Editing a minibinder against a bacterial DUF1573 protein

The binder covers a patch of beta strands and neighbouring loops on a bacterial DUF1573 domain-containing protein, where aromatic and other nonpolar side chains lie among threonines and arginines. All structures and binding effects described here are computed, and none has been measured.

Target sequence: MCSKSFSGSLVGGLLATAALCAQPFPPELELLQPLPSIELPDTARFATVTVLFRNRGGQLLQLRAVRSECWCATVSVQRGGVPPDSLGILRVMVTAAGLGDEREERLRFTIESNACNSPLVFELPVRRR

Starting binder, 87 residues: GRGEILEAIRMLRELRREETDPAKRALYSHAIIILEEAVKNGVYSEAAQKVIDVVRAIYAKGTASPEEVEDLAEYLIELADDVAAAQ

Co-folded model of the target and the binder:
Amino acid sequence: MCSKSFSGSLVGGLLATAALCAQPFPPELELLQPLPSIELPDTARFATVTVLFRNRGGQLLQLRAVRSECWCATVSVQRGGVPPDSLGILRVMVTAAGLGDEREERLRFTIESNACNSPLVFELPVRRR
Amino acid sequence: GRGEILEAIRMLRELRREETDPAKRALYSHAIIILEEAVKNGVYSEAAQKVIDVVRAIYAKGTASPEEVEDLAEYLIELADDVAAAQ
């Protein structure tokens, strides 16, 4: 969980209660668990999944890019901002041609955003049958 | 229709041949795969037309802008959904 330091006022009038003005928490991206598994039957050339996330912060969350470490995936990035406590989605397509011969792999992705926990790295399992 | 998709596949192969950015090369390869599946399954949807249109725009210039890369990725996944639904 990201946090933001609060500045307290040390100077005030005789009757002033020092009101600590908390700034809204910065955006924070939380991936909803469990993450999906990408199922790619031997007869299929591609598969798609949807990854859900939530903005745990108090400010608008904007995703700039999502990168895959291998060239096996195409990712569609939600272009609009995600308000506090709202859900967002990522769409991921994987092609069989971009994968090796393993029955199971883990694909690693990096989300770049204005969130305090950016960059965020996550993995999706891929299972071939 | 089918002829337009086949033309888009040819354009993508030409674009890929000249492209040095691995991310763009991968995107073009994925586009070819999904378009081939669309033809195989008779899928000539609005998403397919969007893919064709953005490929034509990229081909005319010889390079994809950052916005066109994002558009192509989005439209490809929409088309992949259409293809999956038709299977």

The binder meets this patch with helices 2 and 4. Edits are always in the binder, and target residues are marked as such.

How does A73Y fare against the starting design? It is predicted to fare far worse. Binder A73, on helix 4, only grazes target T74 and V75, and with tyrosine no reliable complex emerges. A broad, rigid ring may not fit there.

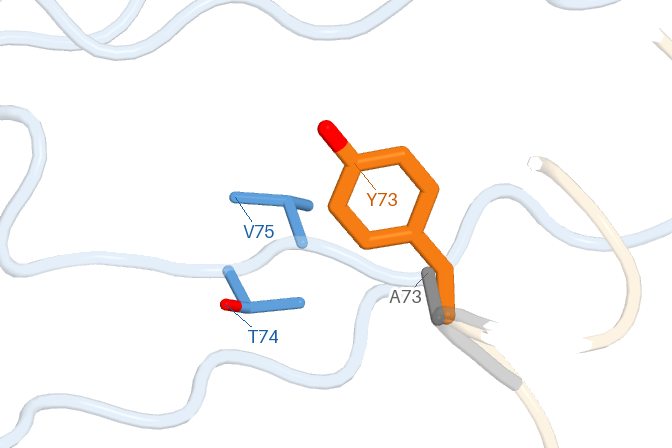
A73Y beside target T74 and V75, with the old side chain gray, the new one orange and target residues blue. These views use one predicted model apiece and draw its polar contacts as dashes; the text goes by what most predictions agree on, which may be fewer bonds.

Would switching to I34F+E36Q improve on the start? No, it is a large predicted setback. On helix 2, I34 rests against target F46 and M93, while E36 forms a salt bridge with target R45. The edited binder cannot be placed with confidence. Added bulk, lost charge or both could be responsible.

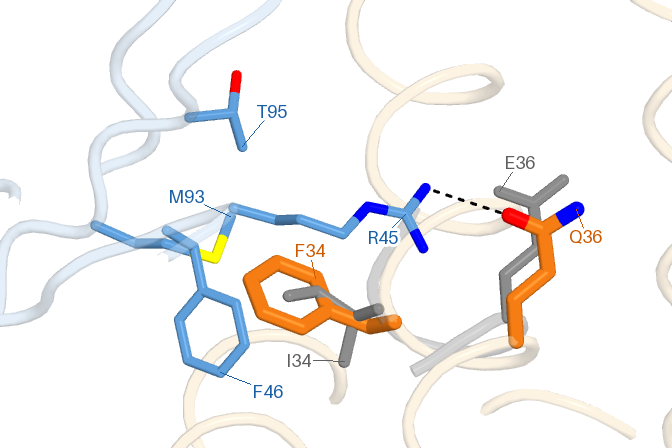
I34F+E36Q with target R45, F46, M93 and T95.

Is the effect of I34V+E37L on predicted affinity positive, negative or null? Strongly negative. Valine shortens the side chain facing target F46 and M93. Leucine replaces a glutamate that lies against target R45 and F46 and pairs with the arginine's charge. No dependable binding mode remains, and the two effects cannot be separated.

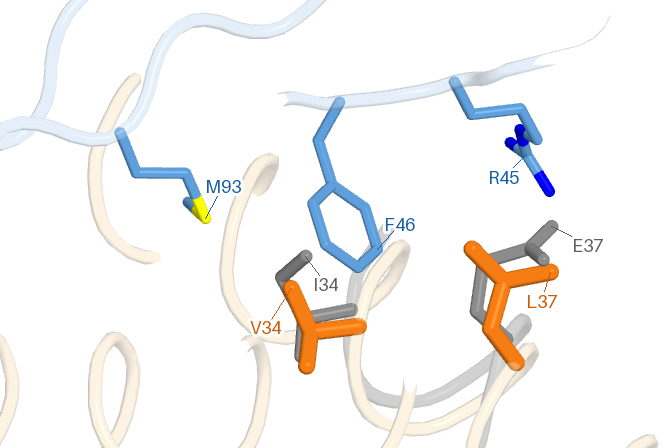
I34V+E37L with target R45, F46 and M93.

What happens to binding with I77N? Predicted binding decreases sharply. Binder I77, on helix 4, nestles against target T74, V75, S76, R91 and M93. Asparagine keeps the packing with target R91 and hydrogen bonds to the backbone of target M93, apparently a poor trade for a broad nonpolar fit.

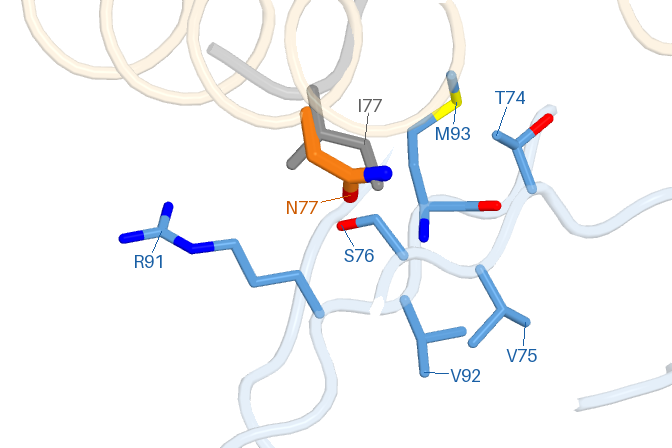
I77N with target T74, V75, S76, R91 and M93.

What is the expected effect of A26S+A84K? It is expected to enhance binding, and both edits are carried forward. On helix 2, serine keeps alanine's contact with target W71 and adds a hydrogen bond to its backbone. Binder position 84 only brushes target F46, before and after. The new bond is a plausible explanation, but neither edit is tested alone.

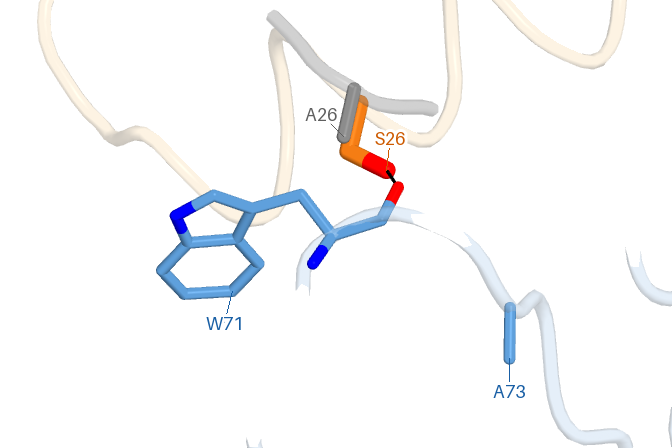
A26S with target W71 and A73.

Would V83I bind any differently from the best design so far? No, essentially no differently in the prediction, so valine stays. Both side chains lean on target F46 from helix 4, and the extra carbon seems to add little.

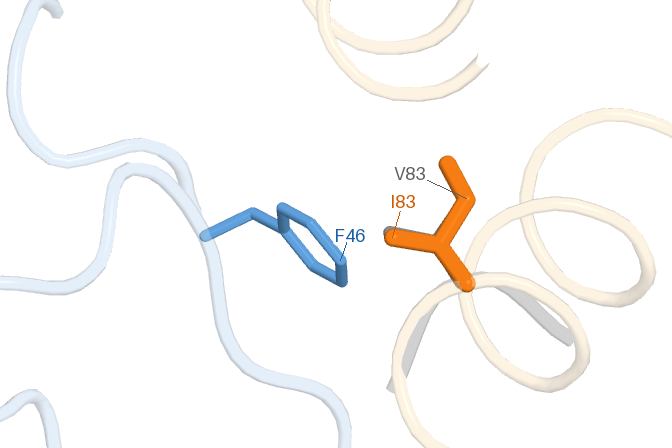
V83I with target F46.

How does D81W fare against the best design so far? It is predicted to fare much worse. Binder D81, on helix 4, hydrogen bonds to target T48 and forms a salt bridge with target R91. Tryptophan merely rests on that threonine, and binder I77 loses its contact with target M93. The large ring probably disturbs nearby packing as well as removing polar links.

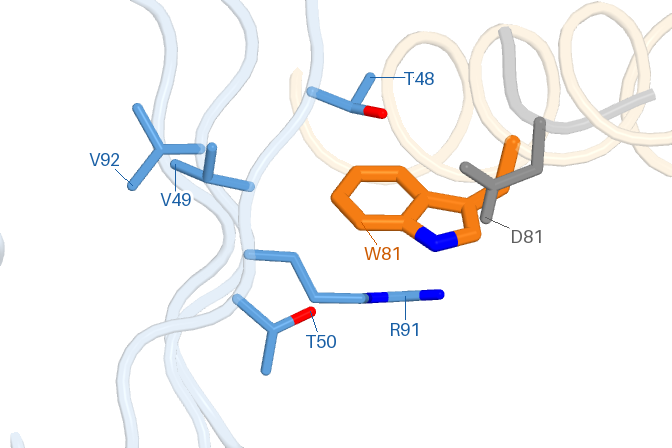
D81W with target T48, V49, T50, R91 and V92.

Would adopting I77L improve on the best design so far? No, the computed setback is large. Leucine still touches target S76, R91 and M93 and adds target T48, but binder H30 loses its hydrogen bond to the backbone of target W71. Different branching may shift how the binder sits, which suggests that being nonpolar is not enough here.

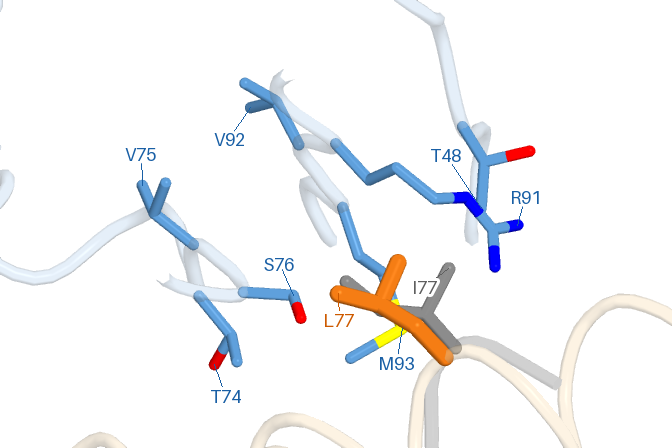
I77L with target T48, S76, R91, M93 and their neighbours.

Is the effect of S29A+E46D on modelled affinity positive, negative or null? Negative. Binder positions 29, on helix 2, and 46, on helix 3, make no lasting contact with the target in either form. The contacts do not explain the decline.

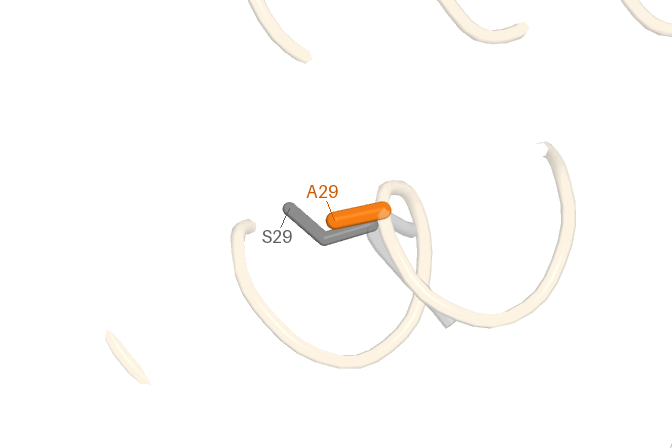
S29A, with no target residue near enough to draw.

What happens to binding with E74K+E78Q? Predicted binding decreases. On helix 4, E74 forms a salt bridge with target R79, whereas lysine brings a like charge close to it. Repulsion is the likely cost, despite a new bridge from binder E67 to that arginine. Binder position 78 has no steady partner on the target either way, though it may contribute.

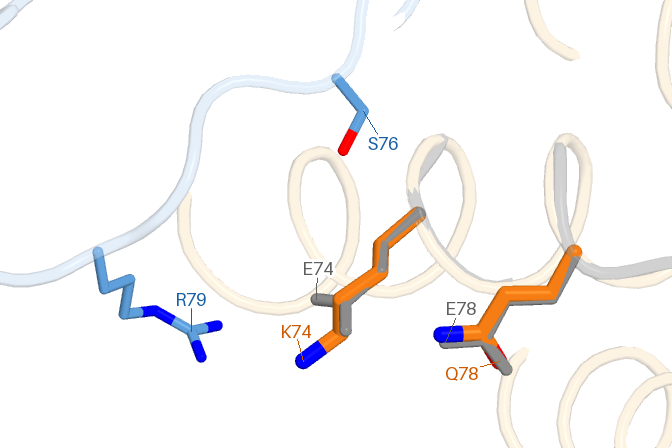
E74K+E78Q with target S76 and R79.

What effect should we expect from I77Q? It is expected to diminish binding greatly. Isoleucine lies against target S76, R91 and M93, while the glutamine design finds no convincing placement. As with asparagine, a polar amide seems unable to replace that packing.

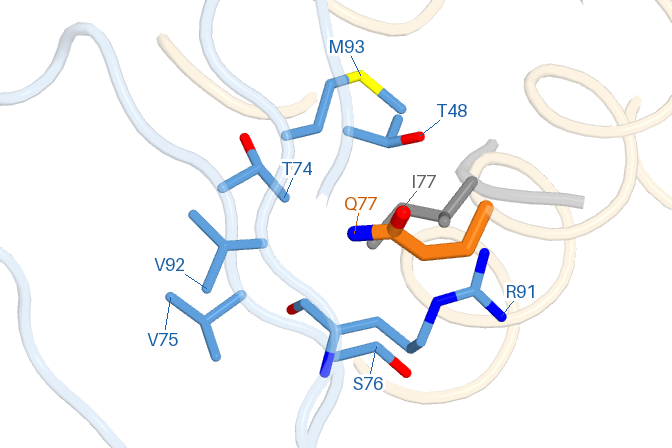
I77Q with target S76, R91, M93 and their neighbours.

Would G42K bind any differently from the best design so far? Yes, more strongly by prediction, and it joins A26S+A84K. Binder position 42 lies in a loop, where neither glycine nor lysine consistently touches the target, so the contacts leave this gain unexplained.

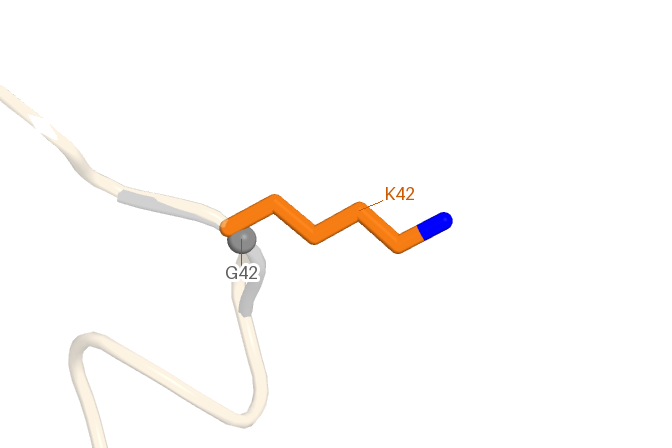
G42K, with no target residue close enough to show.

How does A73K fare against the best design so far? It is predicted to fare better and is kept. Where alanine only skims target T74 and V75, lysine settles against the threonine, although binder I77 loses contact with target V75. A slender, flexible chain may find room that tyrosine's ring cannot.

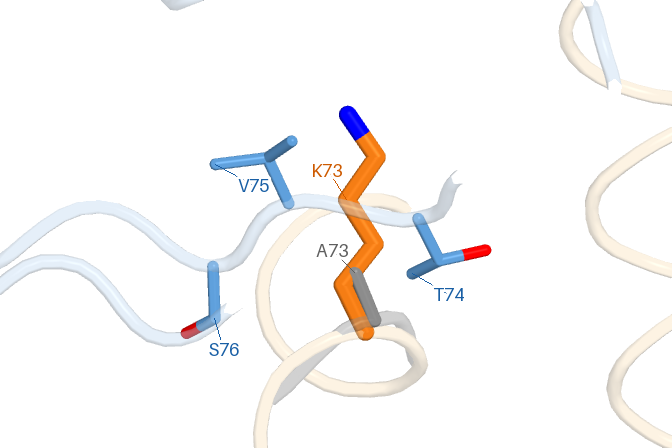
A73K with target T74, V75 and S76.

Would moving to E37N be an improvement? No, it is a major predicted setback. Glutamate provides packing against target R45 and F46 and a salt bridge to the arginine. With the shorter, neutral asparagine, no trustworthy complex is found. This single edit suggests that reach, charge or both matter at binder position 37.

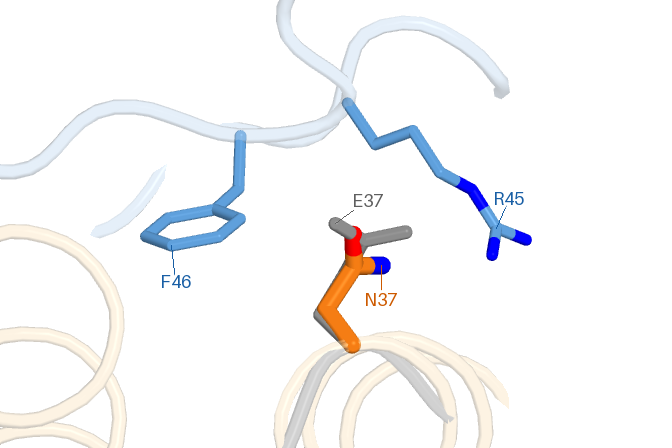
E37N laid onto the earlier design's pose, with target R45 and F46.

Is the effect of E74Q on computed affinity positive, negative or null? About null, so glutamate stays. The salt bridge to target R79 becomes a hydrogen bond. A neutral polar partner appears sufficient, which fits the idea that lysine's trouble here is repulsion.

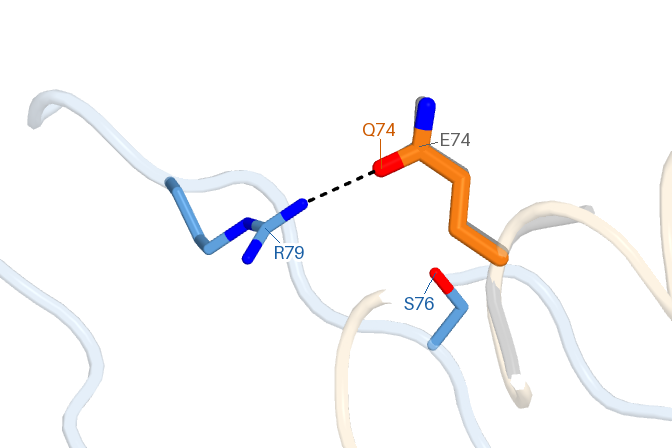
E74Q with target S76 and R79.

What happens to binding with E70Y? Predicted binding roughly stays put, and the edit is not kept. Both residues lie against target R79 from helix 4, and tyrosine adds hydrogen bonds to the backbone of target V77, Q78 and R79. These may do little more than replace bonds to water.

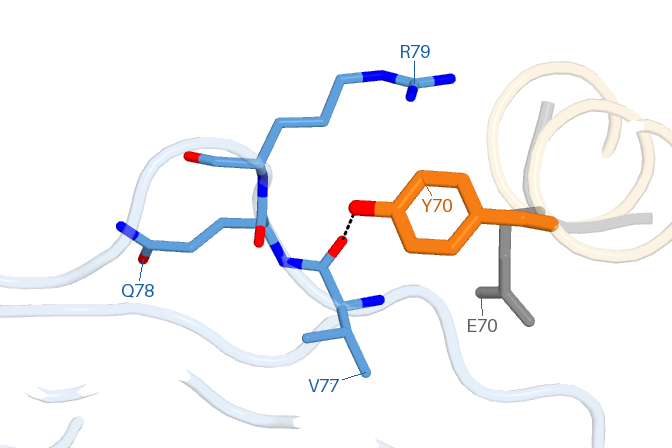
E70Y with target V77, Q78 and R79.

What is the expected effect of I77Y? It is expected to weaken binding severely. Tyrosine retains target R91 and M93 but leaves target T74 and S76 for target T48, hydrogen bonding to target T50 and the backbone of target V49. Binder H30 also rearranges, losing hydrogen bonds to target W71 and T95 while gaining one to target C72. The ring seems to unsettle the interface well beyond its own site.

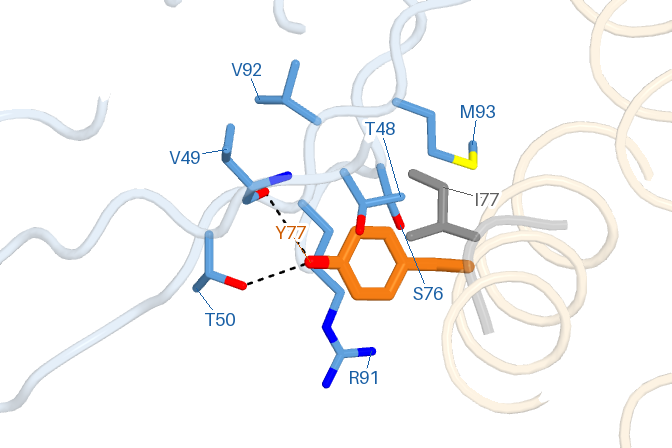
I77Y with target T48, V49, T50, S76, R91 and M93.

Would K73L+I77L bind any differently from the best design so far? Yes, far more weakly in the prediction. Binder K73 and I77 both touch target T74, and the isoleucine also reaches target S76, R91 and M93. With two leucines, the binder's placement becomes uncertain. I77L does badly alone and could account for this, leaving the part played by K73L unknown.

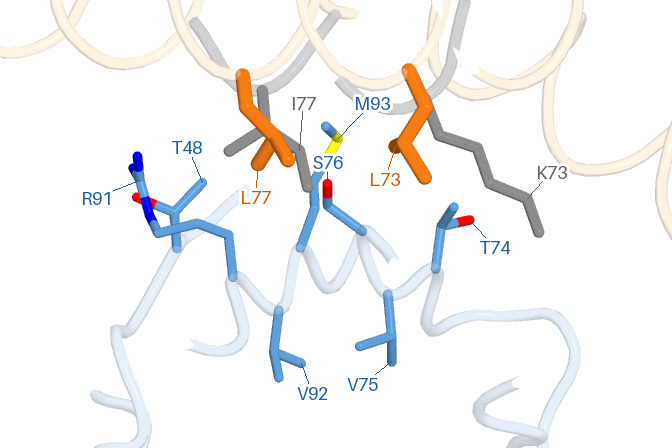
K73L+I77L with target T74, S76, R91, M93 and their neighbours.

The best design overall carries A26S+G42K+A73K+A84K. It is predicted to bind far better than the start, and its interface is modelled with confidence.

Final sequence: GRGEILEAIRMLRELRREETDPAKRSLYSHAIIILEEAVKNKVYSEAAQKVIDVVRAIYAKGTASPEEVEDLKEYLIELADDVKAAQ

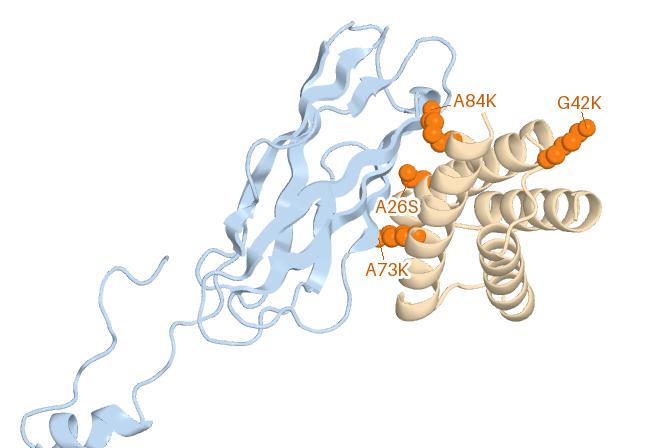
The whole final complex, with the target pale blue, the binder pale orange and side chains that differ from the start as orange spheres.

Against this target, the predictions favor closely fitted nonpolar packing bordered by acidic side chains. On binder helix 4, they favor isoleucine at 77 against target M93 and its neighbours, aspartate at 81 for target T48 and R91, and lysine at 73 along target T74. Glutamate or glutamine serves at binder position 74, and valine or isoleucine at 83.

On helix 2, the favored design keeps E37 and E36 beside target R45, I34 against target F46 and M93, and H30 hydrogen bonded to target W71, T74 and T95, though of these only E37 is tested alone. Binder S26, which bonds to the backbone of target W71, is favored together with binder K84, and binder K42 helps for no visible reason. The predictions argue against replacing binder I77, even with leucine, putting large rings at 73 or 81, shortening and neutralizing E37, and probably against setting a positive charge beside target R79.